# Mutating a nanobody against a dienelactone hydrolase domain-containing protein

The target is a bacterial dienelactone hydrolase domain-containing protein.

Target sequence: MSEGRKKRQDSLKAAYGTLYTEVSQLLREADPIRLIVIGAPDDEYDPEVSTILPRLREAKSPRDVQRIVHGEFAHWFGAEIAGPATDYVGVSEDIWKAWNKFHLSA

Starting nanobody, numbered sequentially along the chain: QVQLQESGGGLVQAGGSLRLSCAASGNIFGINTYGWYRQAPGKEREFVAGITGGRTFYADSVKGRFTISRDNAKNTVYLQMNSLKPEDTAVYYCAAYDNVIRGLYWGQGTQVTVSS

In silico complex, binder last:
């Protein structure tokens, strides 16, 4: 599992450049399901980065990013662990801004 | 409140294996995250492994050697420790994260001693 995850992460870092690291940092700082605070490694949310990034092209608003981000967490962890979509407003607004800088400048 | 009881520690030769168990009881229906931590003499308590739902995560020093798992029917969390090294010698603590208090409940610890 970790070898395949690492290979996918390396490919996405190459394709998305600084957007990958920005989204990774934003998820780490938000820590929406409290993994970092208990000691998980800094890159623990990178699997979610890897599923979120390809979907950002679908987003037309910060609300769309919120649906994507919350949806990936609910898929990976279930609705109870992921919590309500409202817990993801701030991090999703920040991801929306990072996405706009990336895709509008490309 | 939450009570955690570790078991399975002991003395083992380097290269050997041990399986630690952590039985959880009390008001555990809000607890989605469990972890193992360890404290060697003279050192700070450090994170070893955690499990949230089906996601497992590990400190770099134990990746590939240790496996955390959970049996929901028994309310028990396990730490399978393989390829043990003298540096793994420590008191191992089970912990449960309570999102309401934003903190950890701790077990009393179980000693693991790895001889060379």
């Amino acid at each position: 599992m970790s070898e395949g995850r690492k290979k996918r992460q390396d490919s996405l870092k190459a394709a998305y450049g600084t957007l990958y690291t920005e989204v990774s940092q934003l998820l780490r700082e938000a820590d929406p399901i409290r993994l970092i605070v208990i000691g998980a490694p800094d890159d623990e949310y990178d699997p979610e980065v890897s599923t979120i990034l390809p979907r950002l092209r679908e987003a037309k608003s910060p609300r769309d990013v919120q649906r994507i981000v919350h949806g990936e967490f609910a898929h990976w962890f279930g609705a109870e662990i992921a919590g309500p979509a409202t817990d993801y407003v701030g991090v999703s607004e920040d991801i929306w801004k990072a996405w706009n800088k990336f895709h509008l400048s490309a | 409140q939450v009570q955690l009881q570790e078991s399975g520690g002991g003395l083992v030769q380097a290269g050997g294996s041990l399986r630690l168990s952590c039985a959880a009881s009390g008001n555990i229906f809000g607890i989605n995250t469990y972890g193992w931590y360890r404290q060697a003499p003279g050192k700070e308590r450090e994170f070893v492994a955690g499990i949230t739902g089906g996601r497992t995560f590990y400190a770099d020093s134990v990746k590939g050697r240790f496996t955390i798992s959970r049996d929901n029917a028994k309310n028990t969390v396990y730490l399978q420790m393989n390829s043990l090294k003298p540096e793994d010698t420590a008191v191992y603590y089970c912990a449960a994260y309570d999102n309401v208090i934003r903190g950890l409940y701790w077990g009393q610890g179980t000693q693991v001693t790895v001889s060379s």

All structures and outcomes here come from computational predictions of the interface, not from measurements.

1. Histidine in place of the binder's Asn32, valine for Thr52, aspartate for Asn99 and phenylalanine for Leu104: predicted binding improves over the starting design. In CDR1, His32 keeps the contact with target Ile81 and adds a hydrogen bond to Glu80, while Val52 in CDR2 stays against target Leu35 but leaves Ile81. In CDR3, Asp99 turns a hydrogen bond with target Arg34 into a salt bridge, and Phe104 rests on target Ile38, which leucine only grazed. Any of these could help, and all four carry forward as the baseline.

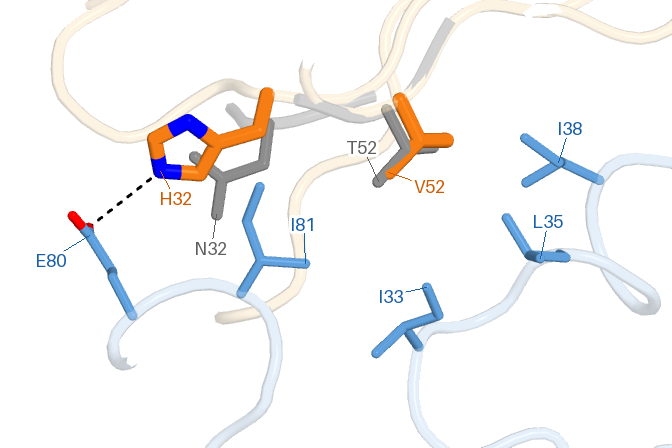
Valine for Thr52 and histidine for Asn32 near target Leu35, Glu80 and Ile81, with old side chains gray, new ones orange and target residues blue. These views use one predicted model apiece and draw its polar contacts as dashes; only those that persist from model to model count as bonds in the text.

2. This variant has valine in place of the binder's His32; predicted affinity falls relative to the baseline. Valine still touches target Ile81 but cannot hydrogen-bond to Glu80 and loses contact with it, suggesting that hydrophobic contact alone serves this position less well. Histidine stays.

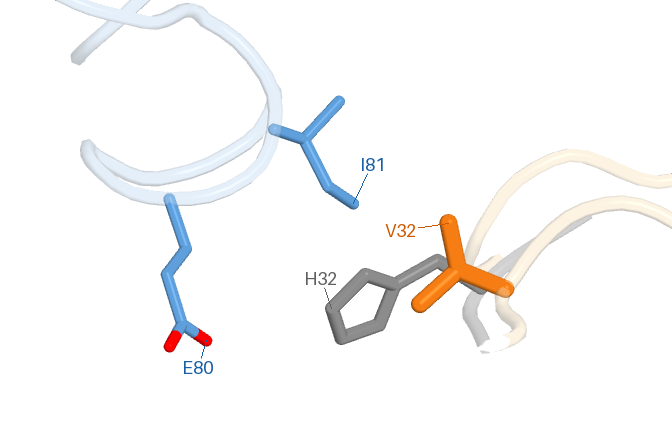
Valine in place of His32, beside target Glu80 and Ile81.

3. On this prediction, aspartate in place of the binder's Thr33 would make binding stronger. It preserves the contact with target Ile38 and adds a salt bridge to Arg34. The binder's Asp99 gives up its own bridge to that arginine, but binder Arg102 no longer holds a like charge nearby, so the gain may reflect a better local charge balance. Asp33 joins the baseline.

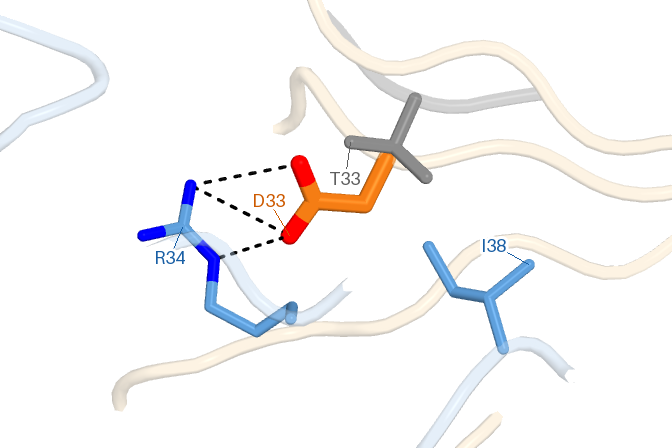
Aspartate in place of Thr33, beside target Arg34 and Ile38.

4. Lysine in place of the binder's Asp33, glycine for Tyr34 and arginine for Gly53: predicted binding deteriorates sharply versus the baseline. No reliable pose emerges. Lysine would put positive charge where aspartate paired with target Arg34, but that possible repulsion cannot be separated from the other mutations.

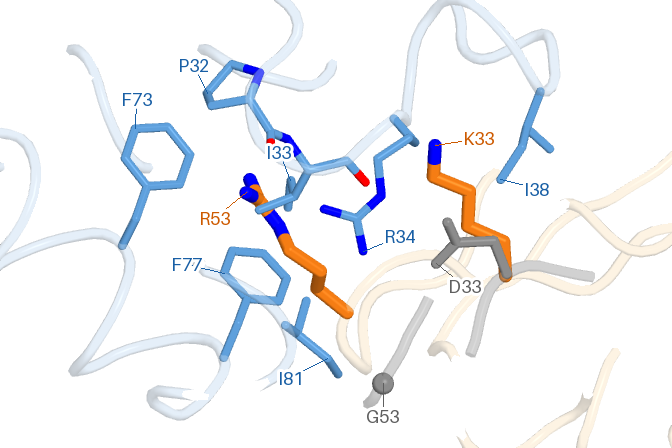
Arginine for Gly53 and lysine for Asp33, overlaid on the earlier pose near target Arg34, Phe77 and Ile81.

5. Here the binder carries lysine in place of His32, isoleucine for Asp33, serine for Asp99 and threonine for Ile101; computed affinity drops far below the baseline. The complex is too uncertain to read contacts from, though removing both acidic side chains beside target Arg34 is a plausible cost.

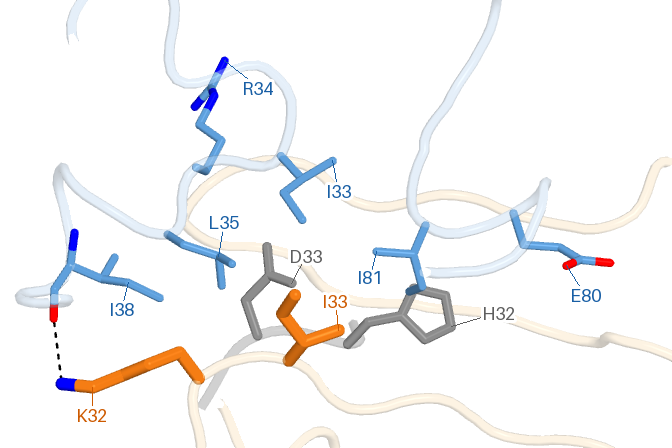
Isoleucine for Asp33 and lysine for His32, near target Arg34, Ile38 and Glu80.

6. As modelled, lysine in place of the binder's His32, isoleucine for Asp33 and leucine for Phe104 would make binding much weaker. Lys32 forms a salt bridge with target Glu80, and binder Asp99 takes over the bridge to target Arg34 that Ile33 cannot make. Leu104 loses phenylalanine's contact with target Val37 and only brushes Ile38. The new charge pairs apparently do not make up for what is lost.

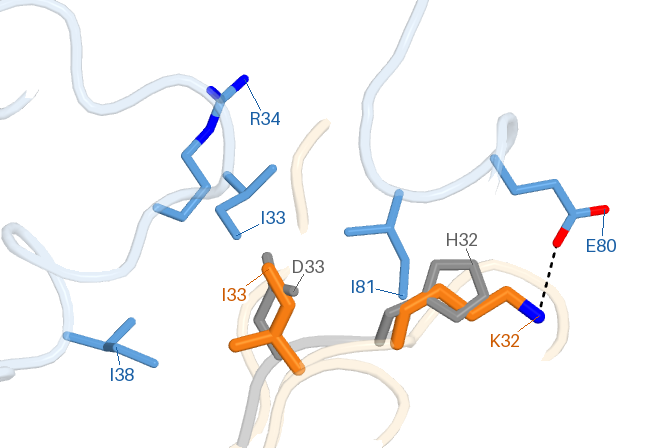
Isoleucine for Asp33 and lysine for His32, with target Arg34, Glu80 and Ile81.

7. Alanine in place of the binder's Gly30: predicted binding holds about steady versus the baseline. Glycine only skims target Glu80 and alanine finds no lasting partner, as suits a position at the rim of the interface. The mutation is not kept.

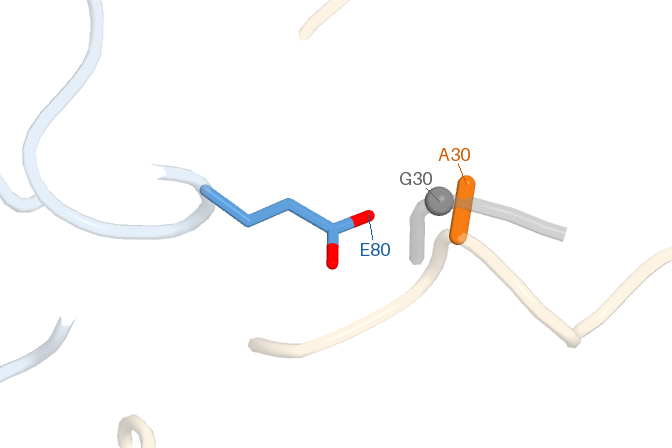
Alanine in place of Gly30, with target Glu80.

8. The variant with leucine in place of the binder's Gly53 has far lower predicted affinity than the baseline. Glycine lies just within reach of target Ile81, and with leucine the binder cannot be placed confidently. This CDR2 position may lack room for a large side chain, or may need a backbone shape that glycine adopts easily.

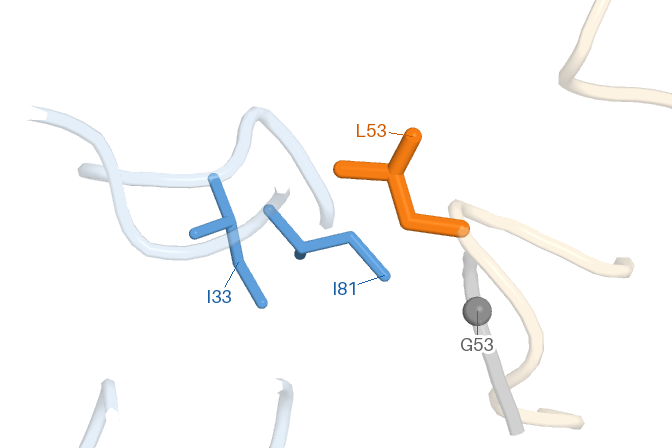
Leucine in place of Gly53, near target Ile33 and Ile81.

9. On this prediction, serine in place of the binder's Phe29, lysine for His32, isoleucine for Asp33 and isoleucine for Val52 would weaken binding greatly. There is no dependable pose to explain why. The binder's Lys32 and Ile33 recur from variants 5 and 6, which casts suspicion on the pair without isolating either.

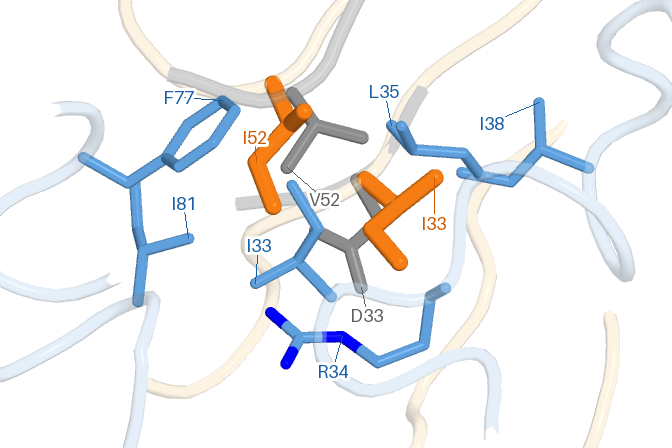
Isoleucine for both Val52 and Asp33, overlaid on the earlier pose near target Arg34, Leu35 and Ile38.

10. Threonine in place of the binder's Ile28, serine for Gly30 and glycine for Asp33: predicted binding improves over the baseline. Thr28 and Ser30 make no stable contact, and Gly33 gives up the salt bridge to target Arg34. The binder's His32, however, leaves target Glu80 to hydrogen-bond with target Arg34 and the backbone of target Ile33. Glycine may let CDR1 settle differently, although it is not tested alone. All three mutations enter the baseline, in which binder Asp99 again bridges to target Arg34.

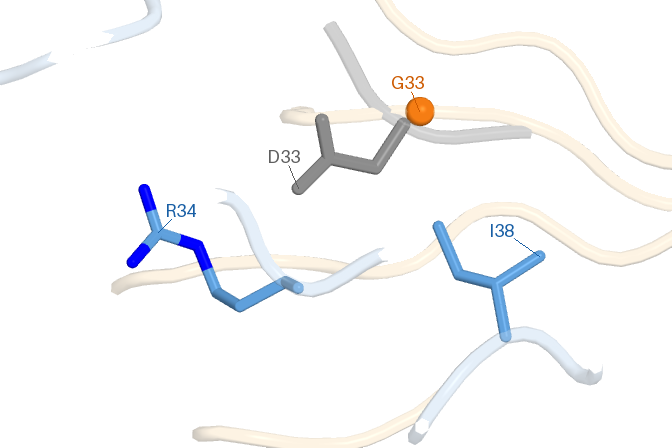
Glycine in place of Asp33, beside target Arg34 and Ile38.

11. This variant puts phenylalanine in place of the binder's Asp99; modelled affinity decreases relative to the baseline. The ring lies against target Ile33, Arg34 and Ile81, but the salt bridge goes, as do the hydrogen bonds from binder His32. Those polar interactions seem worth more than the added packing, and Asp99 stays.

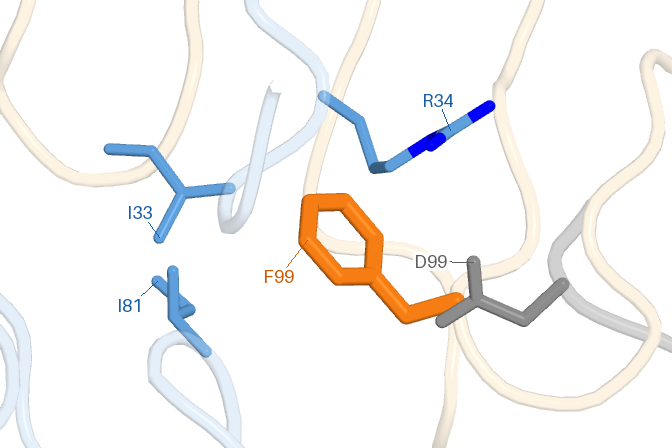
Phenylalanine in place of Asp99, among target Ile33, Arg34 and Ile81.

12. By this calculation, glycine in place of the binder's Tyr34, tyrosine for Phe57, methionine for Tyr58 and leucine for Tyr97 would make binding far weaker. In the baseline, Phe57 covers target Leu35, Ile38, Ala40 and Glu44, and Tyr97 covers target Arg34, Val37 and Ile38. Disturbing both rings could be costly, but the variant gives no trustworthy pose to check.

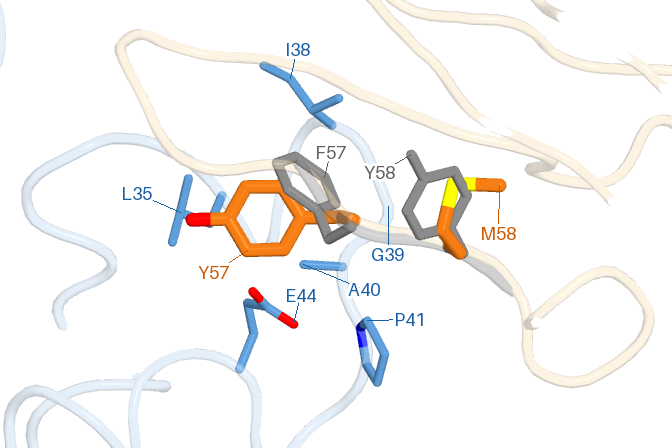
Tyrosine for Phe57 and methionine for Tyr58, overlaid on the earlier pose near target Leu35, Pro41 and Glu44.

13. Aspartate in place of the binder's Tyr34, alanine for Gly53, asparagine for Arg55 and serine for Phe57: expected binding deteriorates steeply versus the baseline. The new contacts are uncertain. Still, neutral asparagine cannot reproduce arginine's salt bridges to target Glu44 and Glu48, and serine offers little of phenylalanine's hydrophobic surface.

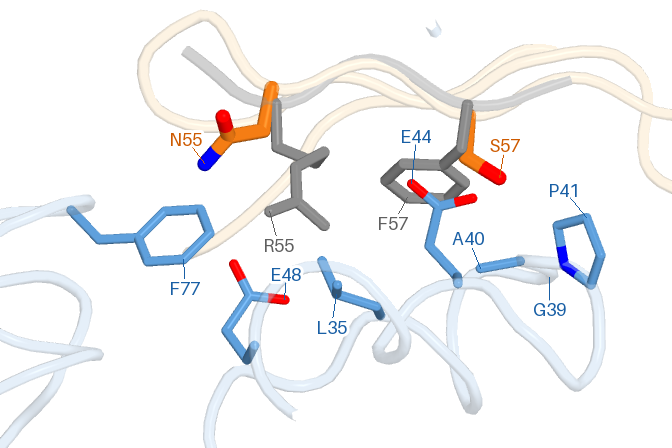
Serine for Phe57 and asparagine for Arg55, overlaid on the earlier pose near target Leu35, Glu44 and Glu48.

14. With isoleucine in place of the binder's Phe57, predicted affinity is lower than the baseline's. Isoleucine still meets target Leu35, Ala40 and Glu44 but misses Ile38, and binder Asp99 no longer packs against target Arg34. The ring's reach probably matters as well as its hydrophobicity, and Phe57 is retained.

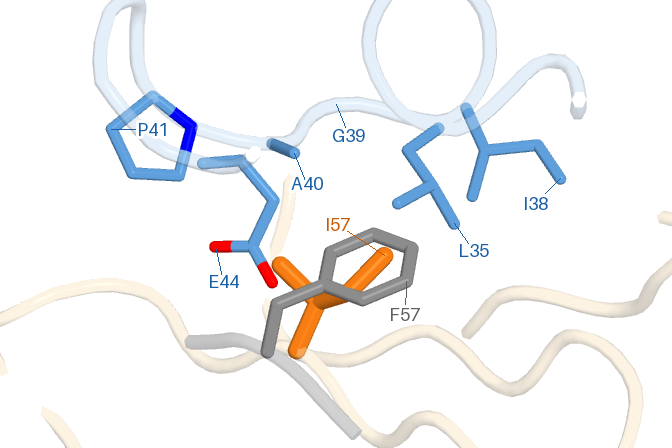
Isoleucine in place of Phe57, with target Leu35, Ile38, Ala40 and Glu44.

15. On this prediction, lysine in place of the binder's Gly33, valine for Tyr97 and leucine for Phe104 would make binding much weaker. Lys33 hydrogen-bonds to the backbone of target Ile33, while binder His32 returns to target Glu80. Val97 keeps target Ile38 but loses Arg34 and Val37, and Leu104 has no steady contact. Both the rearranged CDR1 and the thinner CDR3 packing may contribute.

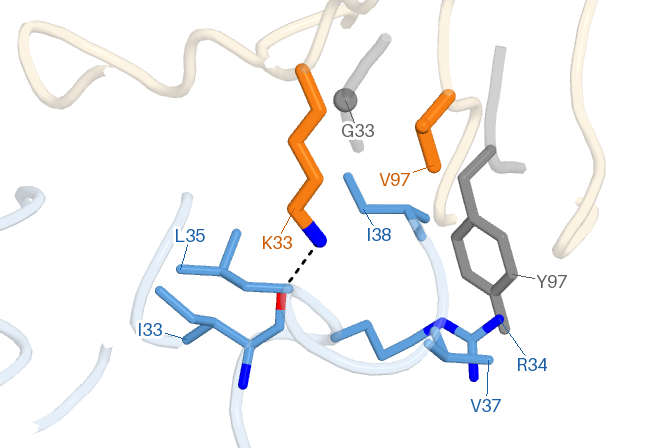
Valine for Tyr97 and lysine for Gly33, near target Ile33, Arg34, Val37 and Ile38.

16. Tyrosine in place of the binder's Gly33, leucine for Arg55 and serine for Tyr58: computed binding falls far short of the baseline. With no convincing pose, the cause is open. Leucine cannot pair with target Glu44 and Glu48 as arginine does, and tyrosine may crowd CDR1.

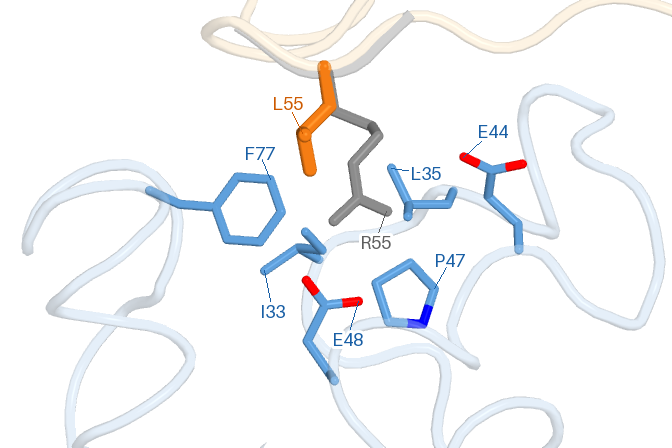
Leucine for Arg55, overlaid on the earlier pose near target Glu44, Glu48 and Phe77.

17. This variant has isoleucine in place of the binder's His32, phenylalanine for Tyr34, methionine for Arg55 and asparagine for Phe57; predicted affinity is greatly reduced relative to the baseline. Its placement is unreliable, but the mutations remove the groups behind His32's hydrogen bonds, Arg55's salt bridges and Phe57's packing, any of which could matter.

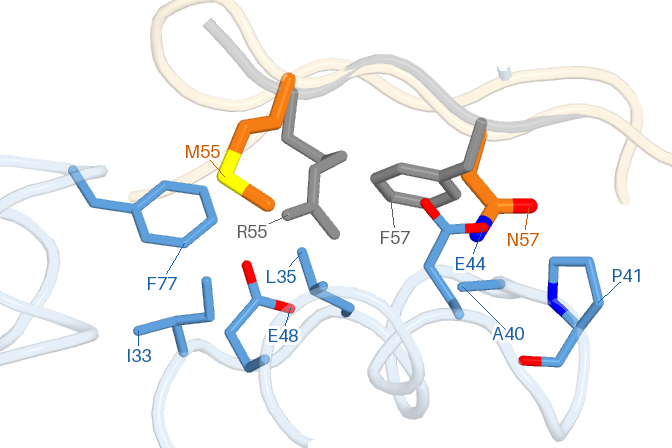
Asparagine for Phe57 and methionine for Arg55, overlaid on the earlier pose near target Leu35, Glu44 and Glu48.

The best design is variant 10, predicted to bind far better than the start. It differs from the starting nanobody by Thr28, Ser30, His32, Gly33, Val52, Asp99 and Phe104.

Final sequence: QVQLQESGGGLVQAGGSLRLSCAASGNTFSIHGYGWYRQAPGKEREFVAGIVGGRTFYADSVKGRFTISRDNAKNTVYLQMNSLKPEDTAVYYCAAYDDVIRGFYWGQGTQVTVSS

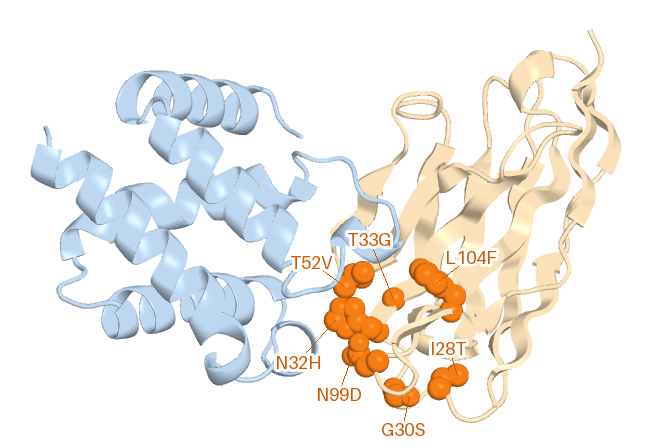
The final complex, with the target pale blue, the binder pale orange and side chains that differ from the start as orange spheres.

The predictions favor a binder that covers the target's hydrophobic Leu35, Val37 and Ile38 with aromatic rings, here Phe57, Tyr97 and Phe104, of which only Phe57 is tested alone. The binder's small, nonpolar Val52 sits against target Leu35 and Ile81. Its framework also takes part, with Tyr37 hydrogen-bonding to the backbone of target Ile38 and Phe47 lying against target Ile38 and Gly39.

Around that patch they favor complementary polar groups: positive Arg55 for target Glu44 and Glu48, negative Asp99 for target Arg34, and His32 for hydrogen bonds to that arginine and the neighboring backbone. At binder position 33, aspartate outperforms threonine, and glycine does better still when accompanied by Thr28 and Ser30.

On the binder, the predictions argue against a bulky residue like leucine at 53, trading the polar groups at 32 or 99 for hydrophobic ones, and giving up the ring at 57. Replacing Arg55 or combining Lys32 with Ile33 also looks unfavorable, though both are seen only alongside other mutations.